# Side-chain swaps in a nanobody against ribosomal protein L7A

The target was L7A, a protein of the large ribosomal subunit from Bacillota, although the sequence used may cover only one domain.

Target sequence: MFNELKNHKVIGVKQTIKTLKGLCGDEEIIVYVADDAENSVLSSLLKVTEELNIEVQRVATMKELGELCGIDVGAAAALLFKQ

Starting nanobody: QVQLQESGGGLVQPGGSLRLSCAASGRLSDRPASSWFRQAPGKEREFVAVAGSYGGITFYADSVQGRFTVSRDDAKNTVYLQMNSLKPEDTAVYYCAIRDITSSGSRFKYWGQGTQVTVSS

Co-folded model of the target and the binder:
Amino acid sequence: MFNELKNHKVIGVKQTIKTLKGLCGDEEIIVYVADDAENSVLSSLLKVTEELNIEVQRVATMKELGELCGIDVGAAAALLFKQ
Amino acid sequence: QVQLQESGGGLVQPGGSLRLSCAASGRLSDRPASSWFRQAPGKEREFVAVAGSYGGITFYADSVQGRFTVSRDDAKNTVYLQMNSLKPEDTAVYYCAIRDITSSGSRFKYWGQGTQVTVSS
Repeated sequence: MFNELKNHKVIGVKQTIKTLKGLCGDEEIIVYVADDAENSVLSSLLKVTEELNIEVQRVATMKELGELCGIDVGAAAALLFKQ
Repeated sequence: QVQLQESGGGLVQPGGSLRLSCAASGRLSDRPASSWFRQAPGKEREFVAVAGSYGGITFYADSVQGRFTVSRDDAKNTVYLQMNSLKPEDTAVYYCAIRDITSSGSRFKYWGQGTQVTVSS
């Protein structure tokens, strides 16, 4: 569900894809993916980012990405709203 | 740089159809990702549809799924929104936007001025 994201980030592959559906507007965004996530987990997200011309940055591990997002578990992907 | 102009809006009865166009002028380096948004009076602007740049993927808001179709004519640098089975709730100013990259890899976004769609009996 795309909605009002007051903390400027979205966590998880499915939530990132859902948010991207609504973000081809005036928002500047970047998508983060973890290098140790399985390709099968990331493939649909990476195709969407390529088709929508969305910047993708890589983080070494899901644990690191989870920590950057402020959660206790790993994350395979996240979306950040740039200002 | 790039300028976008929407057209095709107007007054239509419920159940009717309209086709919006978004013509792009200026330098485009590739087939840009193109999207439609709308804003009703007193409401926030909301996503309607997007056509991806490569491979031709499309996404639609749930509220328009099955009624609206986005398409593109790359030879004319134009994106279309075919709106069928229109409802009063579709009344809004419709905007197109593009996201593209330059030959140097820089990314940018542009907005059109908007076209009014009014669905009223």

Residues are numbered sequentially along each chain, without an antibody numbering scheme. All structures and binding outcomes here came from prediction, and none was measured.

The site on the target comprised helical residues K21, G22, V48, E51 and L52, an acid-bearing loop from C24 to E27, and a second loop containing N53 and I54. In the starting model, the nanobody's framework residues F37, R45, F47 and W111 covered the target's K21 to D26 stretch. CDR1 and CDR2 faced the helix carrying target L52, and CDR3 reached both loops.

Each mutant carried one swap in the binder and was compared with the reference, the best design up to that point. The starting nanobody was the first reference.

## D100E

D100E lengthened an acidic CDR3 side chain that only grazed target N53. Predicted affinity was essentially unchanged, and the swap was not kept. The glutamate found no steady partner. Binder A33, Y54 and I101 picked up contacts with target N53, E51 and E55, respectively, but these brought no net benefit.

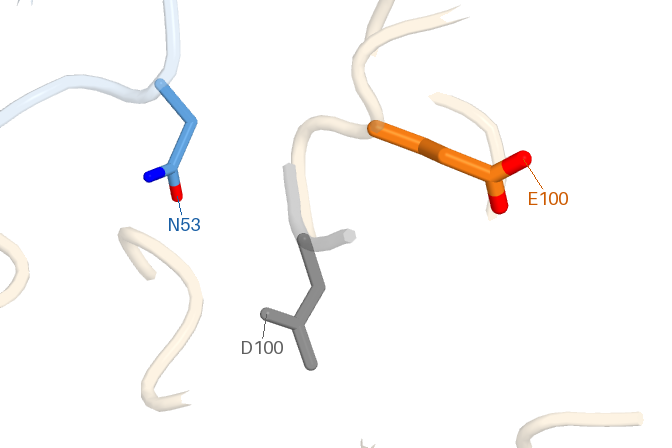
D100E near target N53, with the old side chain in gray, the new one in orange and target residues in blue. Throughout, dashed lines are the polar contacts of just the one model drawn; the text counts only contacts that most of the models share.

## R99G

R99G removed a CDR3 arginine that packed against target N53 and I54, hydrogen-bonded to the backbone of target E27, and used its own backbone to bond to N53. Predicted affinity fell. The mutant could not be placed confidently on the target. Glycine probably both gave up a bridge between the two target loops and loosened CDR3.

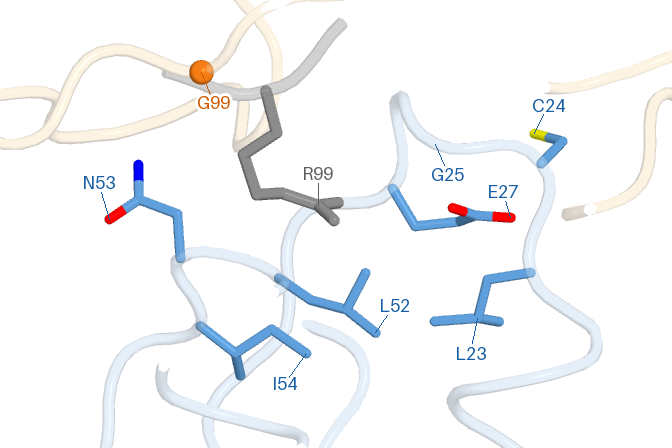
R99G with surrounding target residues, including E27, N53 and I54.

## A33F

In CDR1, A33F put an aromatic ring in place of a methyl group that rested on target L52. The swap lowered predicted affinity, and no reliable binding mode emerged. Although a hydrophobic group suits a leucine neighbor, the space here was probably too tight for phenylalanine.

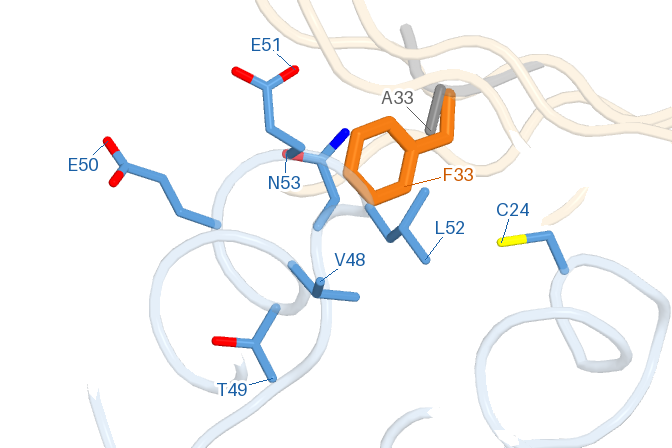
Overlay of A33F with target L52 and its neighbors, including V48, E51 and N53.

## G55P

G55P replaced a CDR2 glycine that lay at the edge of contact with target E51. Affinity was predicted to fall, and the modelled complex became uncertain. Proline restricts backbone angles and has no amide hydrogen to donate, so it may have disturbed the shape that CDR2 needed beside the target helix.

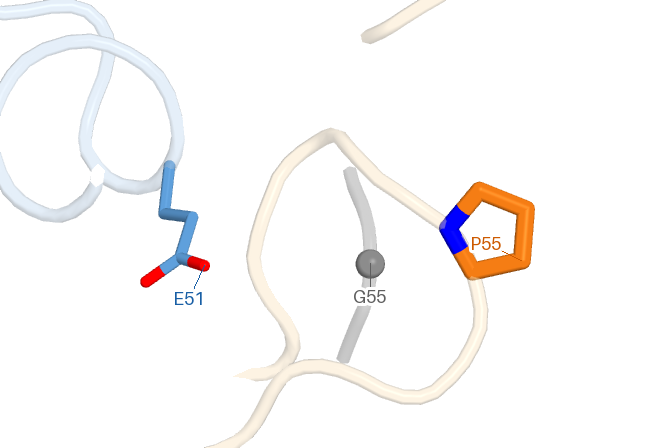
G55P beside target E51.

## K109D

K109D reversed the charge of a CDR3 residue that hydrogen-bonded to the backbone of target G25 and D26. Predicted affinity held about level, and the reference stayed as it was. The aspartate made no persistent contact, while binder Y54 gained packing on target E51. The lysine's bonds thus appeared dispensable, perhaps because water could readily replace them.

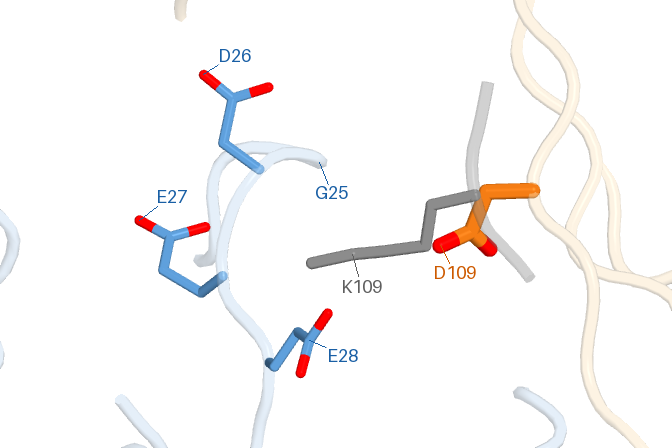
K109D with the target segment from G25 to E28.

## G52D

G52D added a charged side chain to a CDR2 position that lightly brushed target E51 and L52. The result was a fall in predicted affinity. No dependable pose was obtained. An aspartate here would likely be crowded and partly stripped of water, with a leucine and another acid for neighbors.

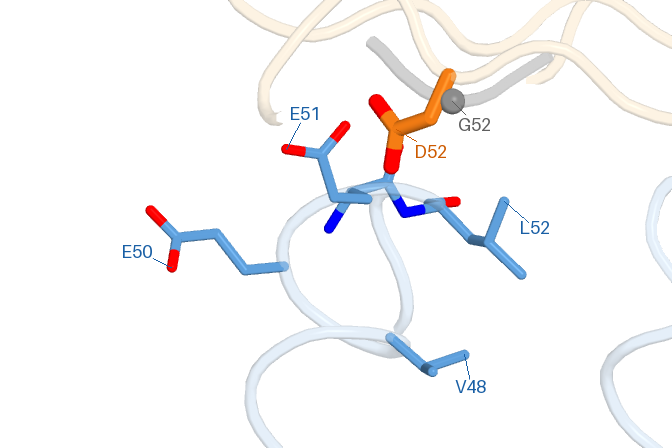
Overlay of G52D with target V48, E50, E51 and L52.

## F59I

F59I exchanged a CDR2 aromatic ring, packed against target K21 and V48, for a smaller branched side chain. Predicted affinity dropped, and the nanobody's placement became uncertain. Hydrophobicity alone seemed insufficient. The ring's reach and flat face probably covered the valine and the lysine's hydrocarbon stem better than isoleucine could.

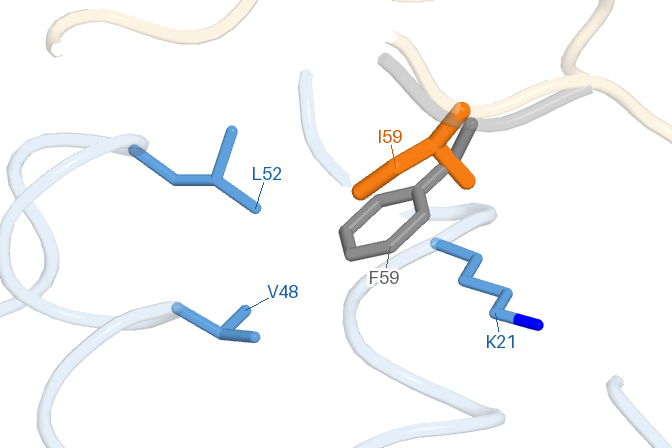
Overlay of F59I with target K21, V48 and L52.

## I101V

I101V trimmed a CDR3 side chain that had only marginal contact with target N53. Predicted affinity scarcely moved, so isoleucine was retained. The valine did pack on N53, but a small nonpolar contact with a polar residue was presumably worth little.

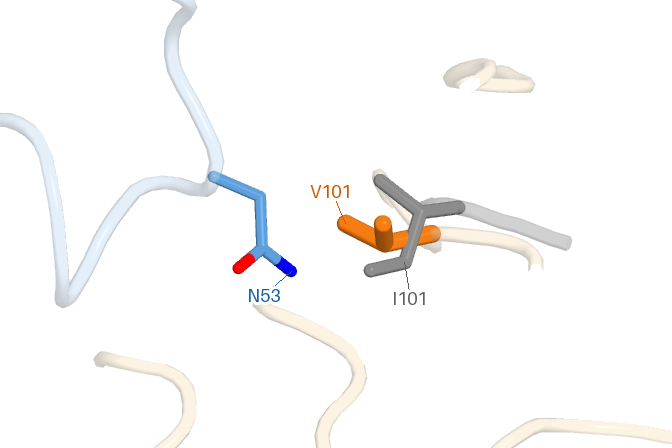
I101V next to target N53.

## G56D

G56D introduced an acid at a CDR2 glycine that just reached target E51. Predicted affinity rose, and this mutant became the reference. The aspartate packed against target K47, and its backbone hydrogen-bonded to target E51. The nearby lysine's positive charge probably outweighed repulsion from the glutamate.

Contacts also appeared elsewhere and may have shared in the gain. Binder Y54 packed on target E51, binder R107 formed a salt bridge with target E28, and binder F108 made a backbone-to-backbone hydrogen bond with target G25.

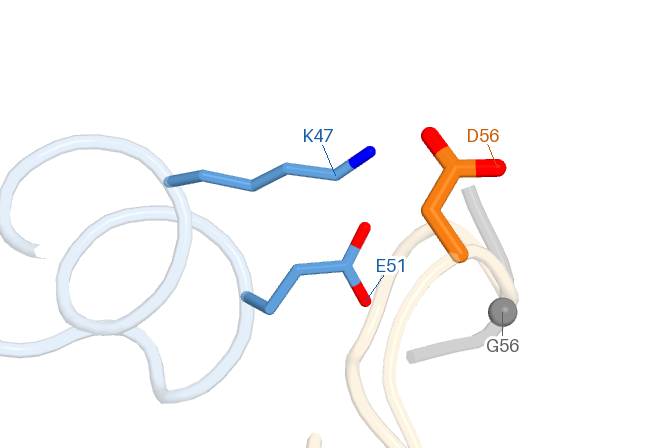
Overlay of G56D with target K47 and E51.

## S104N

S104N enlarged a polar CDR3 residue that had no steady contact with the target. Against the G56D reference, predicted affinity was about the same, and the swap was set aside. Asparagine likewise found no partner, consistent with a position that faced solvent in this design.

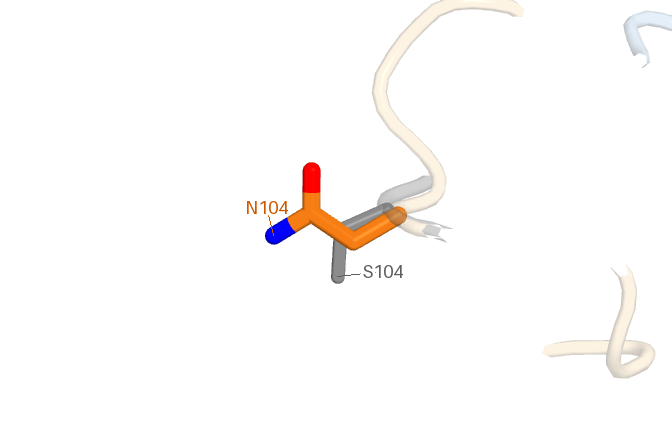
S104N, with no target residue close enough to be drawn.

## G55K

G55K placed a long, positive side chain on the CDR2 glycine whose backbone now hydrogen-bonded to target E51. Predicted affinity fell sharply. The mutant had no convincing pose, despite the opposite charge available on E51. Since proline had also been unfavorable, the likeliest reading was that this turn needed glycine's small size or unusual backbone freedom.

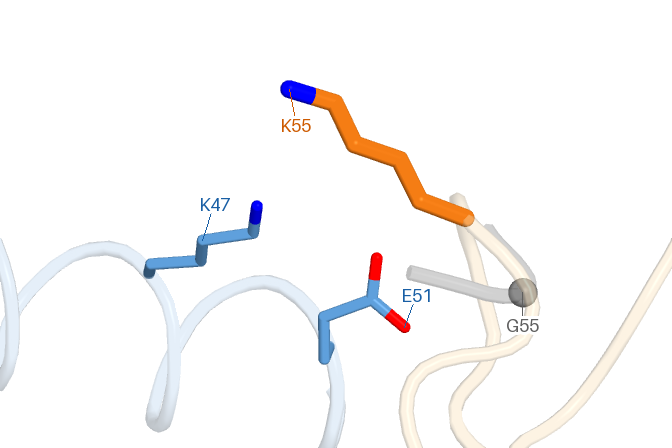
Overlay of G55K with target K47 and E51.

## D100E in the G56D background

D100E was tried again, with the CDR3 aspartate still only skimming target N53. This time predicted affinity rose markedly, and the double mutant became the reference. The glutamate itself remained at the fringe of N53, so its own contacts did not explain the gain.

The changes lay elsewhere. Binder I57 gained a backbone hydrogen bond to target E51, binder F59 packed on target L52, and binder R99 packed on target I29. Binder F37 lost its packing on target G25, and binder R45 and R99 lost hydrogen bonds to the backbone of target C24 and L52, respectively. The swap may have helped the nanobody settle differently, a benefit seen only with D56 present.

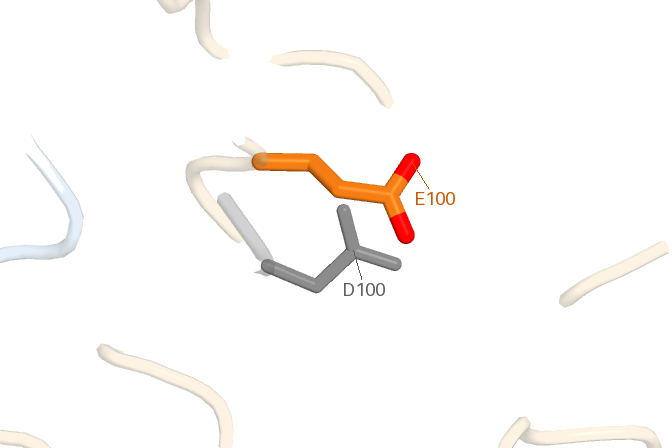
Overlay of D100E, with no target residue near enough to be shown.

## S106D

S106D altered a CDR3 serine that paired backbone to backbone with target I29, a strand residue, and hydrogen-bonded to the backbone of target N53. A large fall in predicted affinity followed. The aspartate held no steady contact, and binder I57, R99 and I101 lost contacts with target E51, I29 and I54, respectively. New ones made by binder F37, Y54 and R107 did not compensate.

Serine's hydroxyl can donate a hydrogen bond to a backbone carbonyl, which a charged aspartate side chain cannot. That loss, together with the acidic surroundings, probably pushed this part of CDR3 off the strand.

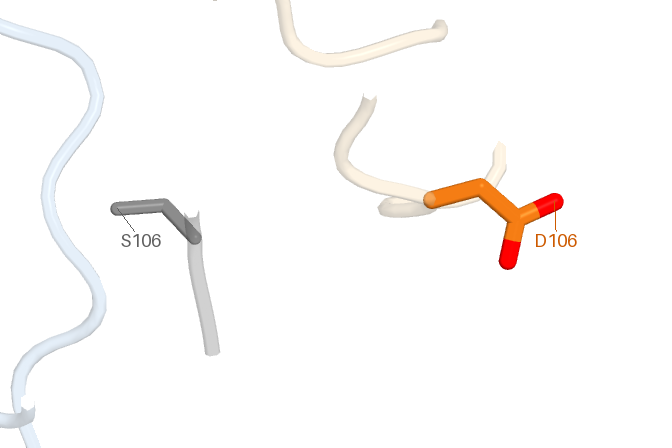
Overlay of S106D, with no target residue within drawing range.

## G105R

G105R put arginine at the adjacent CDR3 glycine, whose backbone hydrogen-bonded to target E28. Predicted affinity fell steeply, and no trustworthy complex was modelled. Arginine might have paired with the glutamate, but its bulk or backbone preferences probably prevented the loop from approaching closely.

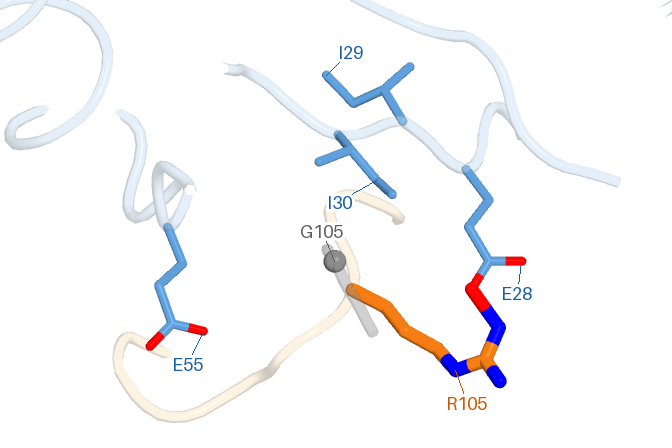
G105R with target E28, I29, I30 and E55.

## D56H

D56H replaced the acid introduced earlier in CDR2. In the current reference, that aspartate packed on and formed a salt bridge with target K47, while bonding through its backbone to the like-charged target E51. The swap caused a large drop in predicted affinity.

Histidine kept the backbone bond and packed on E51, but it no longer engaged K47, and binder F108 lost its packing on target L23. Together with the gain from G56D, this suggested that pairing with the lysine mattered more than relieving repulsion from the glutamate.

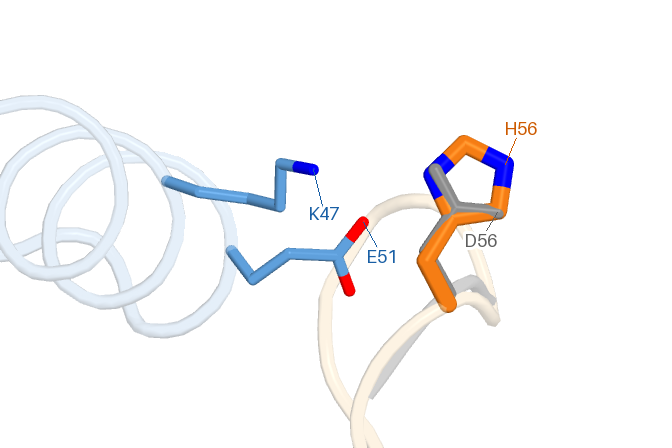
D56H with target K47 and E51.

## S53K

S53K lengthened and charged a CDR2 serine that packed on target E51 and hydrogen-bonded to both E51 and target N53. Predicted affinity rose, making this mutant the reference. The lysine preserved the bonds from its own backbone to E51 and the bond to N53, packed along target E50, E51 and N53, and formed a salt bridge with E50.

Binder Y54 also gained a hydrogen bond to E50, while binder I101 lost its packing on target I54. The improvement probably came from reaching an additional acid without disturbing the loop's backbone contacts.

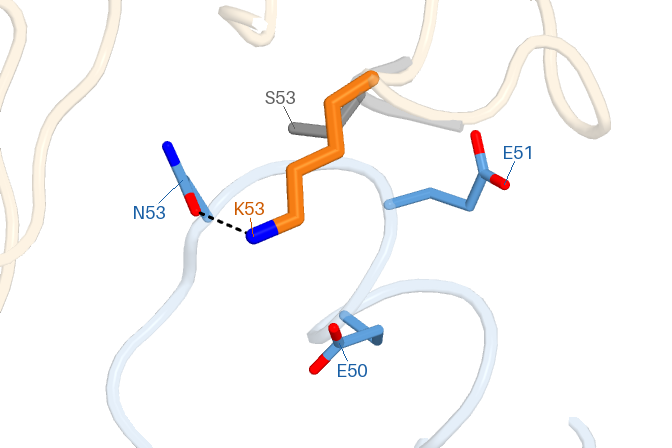
S53K with target E50, E51 and N53.

## I57V

I57V shortened a CDR2 side chain that packed on target K47, V48 and E51. Predicted affinity showed no clear change, and the swap was not carried forward. Valine still packed on K47 and E51 and made a backbone hydrogen bond to E51, but it no longer touched V48. That contact appeared minor or was offset by the bond.

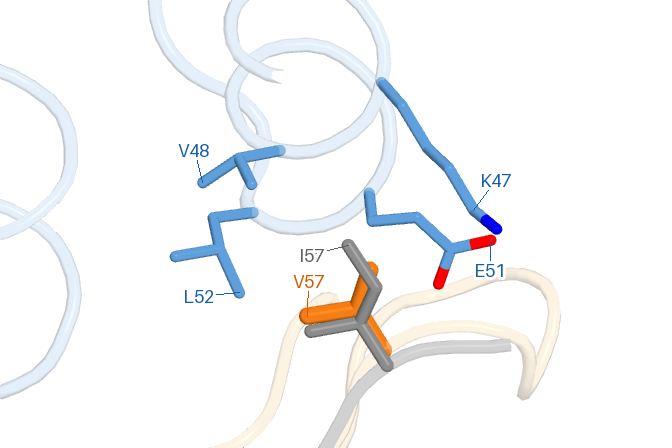
I57V with target K47, V48, E51 and L52.

## The resulting design

The best design combined S53K, G56D and D100E. Its predicted affinity was far above that of the starting nanobody, and its interface was modelled with confidence.

Final nanobody: QVQLQESGGGLVQPGGSLRLSCAASGRLSDRPASSWFRQAPGKEREFVAVAGKYGDITFYADSVQGRFTVSRDDAKNTVYLQMNSLKPEDTAVYYCAIREITSSGSRFKYWGQGTQVTVSS

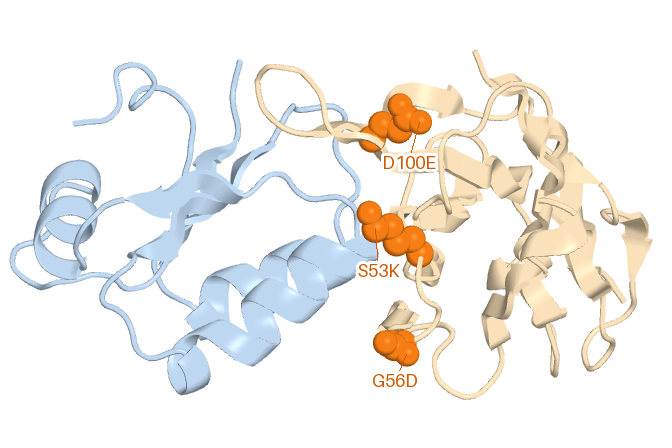
The whole final complex, with the target in pale blue, the binder in pale orange and the side chains that differ from the start as orange spheres.

## What the predictions favored on this target

At the target helix running from K47 to L52, the predictions favored a CDR2 that matched charges locally: lysine at binder position 53 for target E50, and aspartate at 56 for target K47. Backbone hydrogen bonds from binder residues 53 to 56 converged on target E51. Around target K21, V48 and L52, the preferred residues were an aromatic at binder position 59 and a small alanine at 33. Framework residues F37, R45 and F47 also contacted the target's K21 to D26 stretch, but were never varied.

In CDR3, the predictions favored arginine at 99, against target I29 and N53, and serine at 106, bonding to the backbone of those same residues. Glutamate at 100 helped only after G56D, apparently indirectly. Binder positions 57, 101, 104 and 109 tolerated the swaps tried, although S104 bonded to target E28 and K82 in the final model and may have become less free to vary.

The changes to avoid were added bulk at binder position 33, an acid at 106, loss of the arginine at 99, the acid at 56 or the ring at 59, and replacement of the glycines at 52, 55 and 105. A complementary charge was favored where it could reach its partner while leaving the close backbone contacts intact.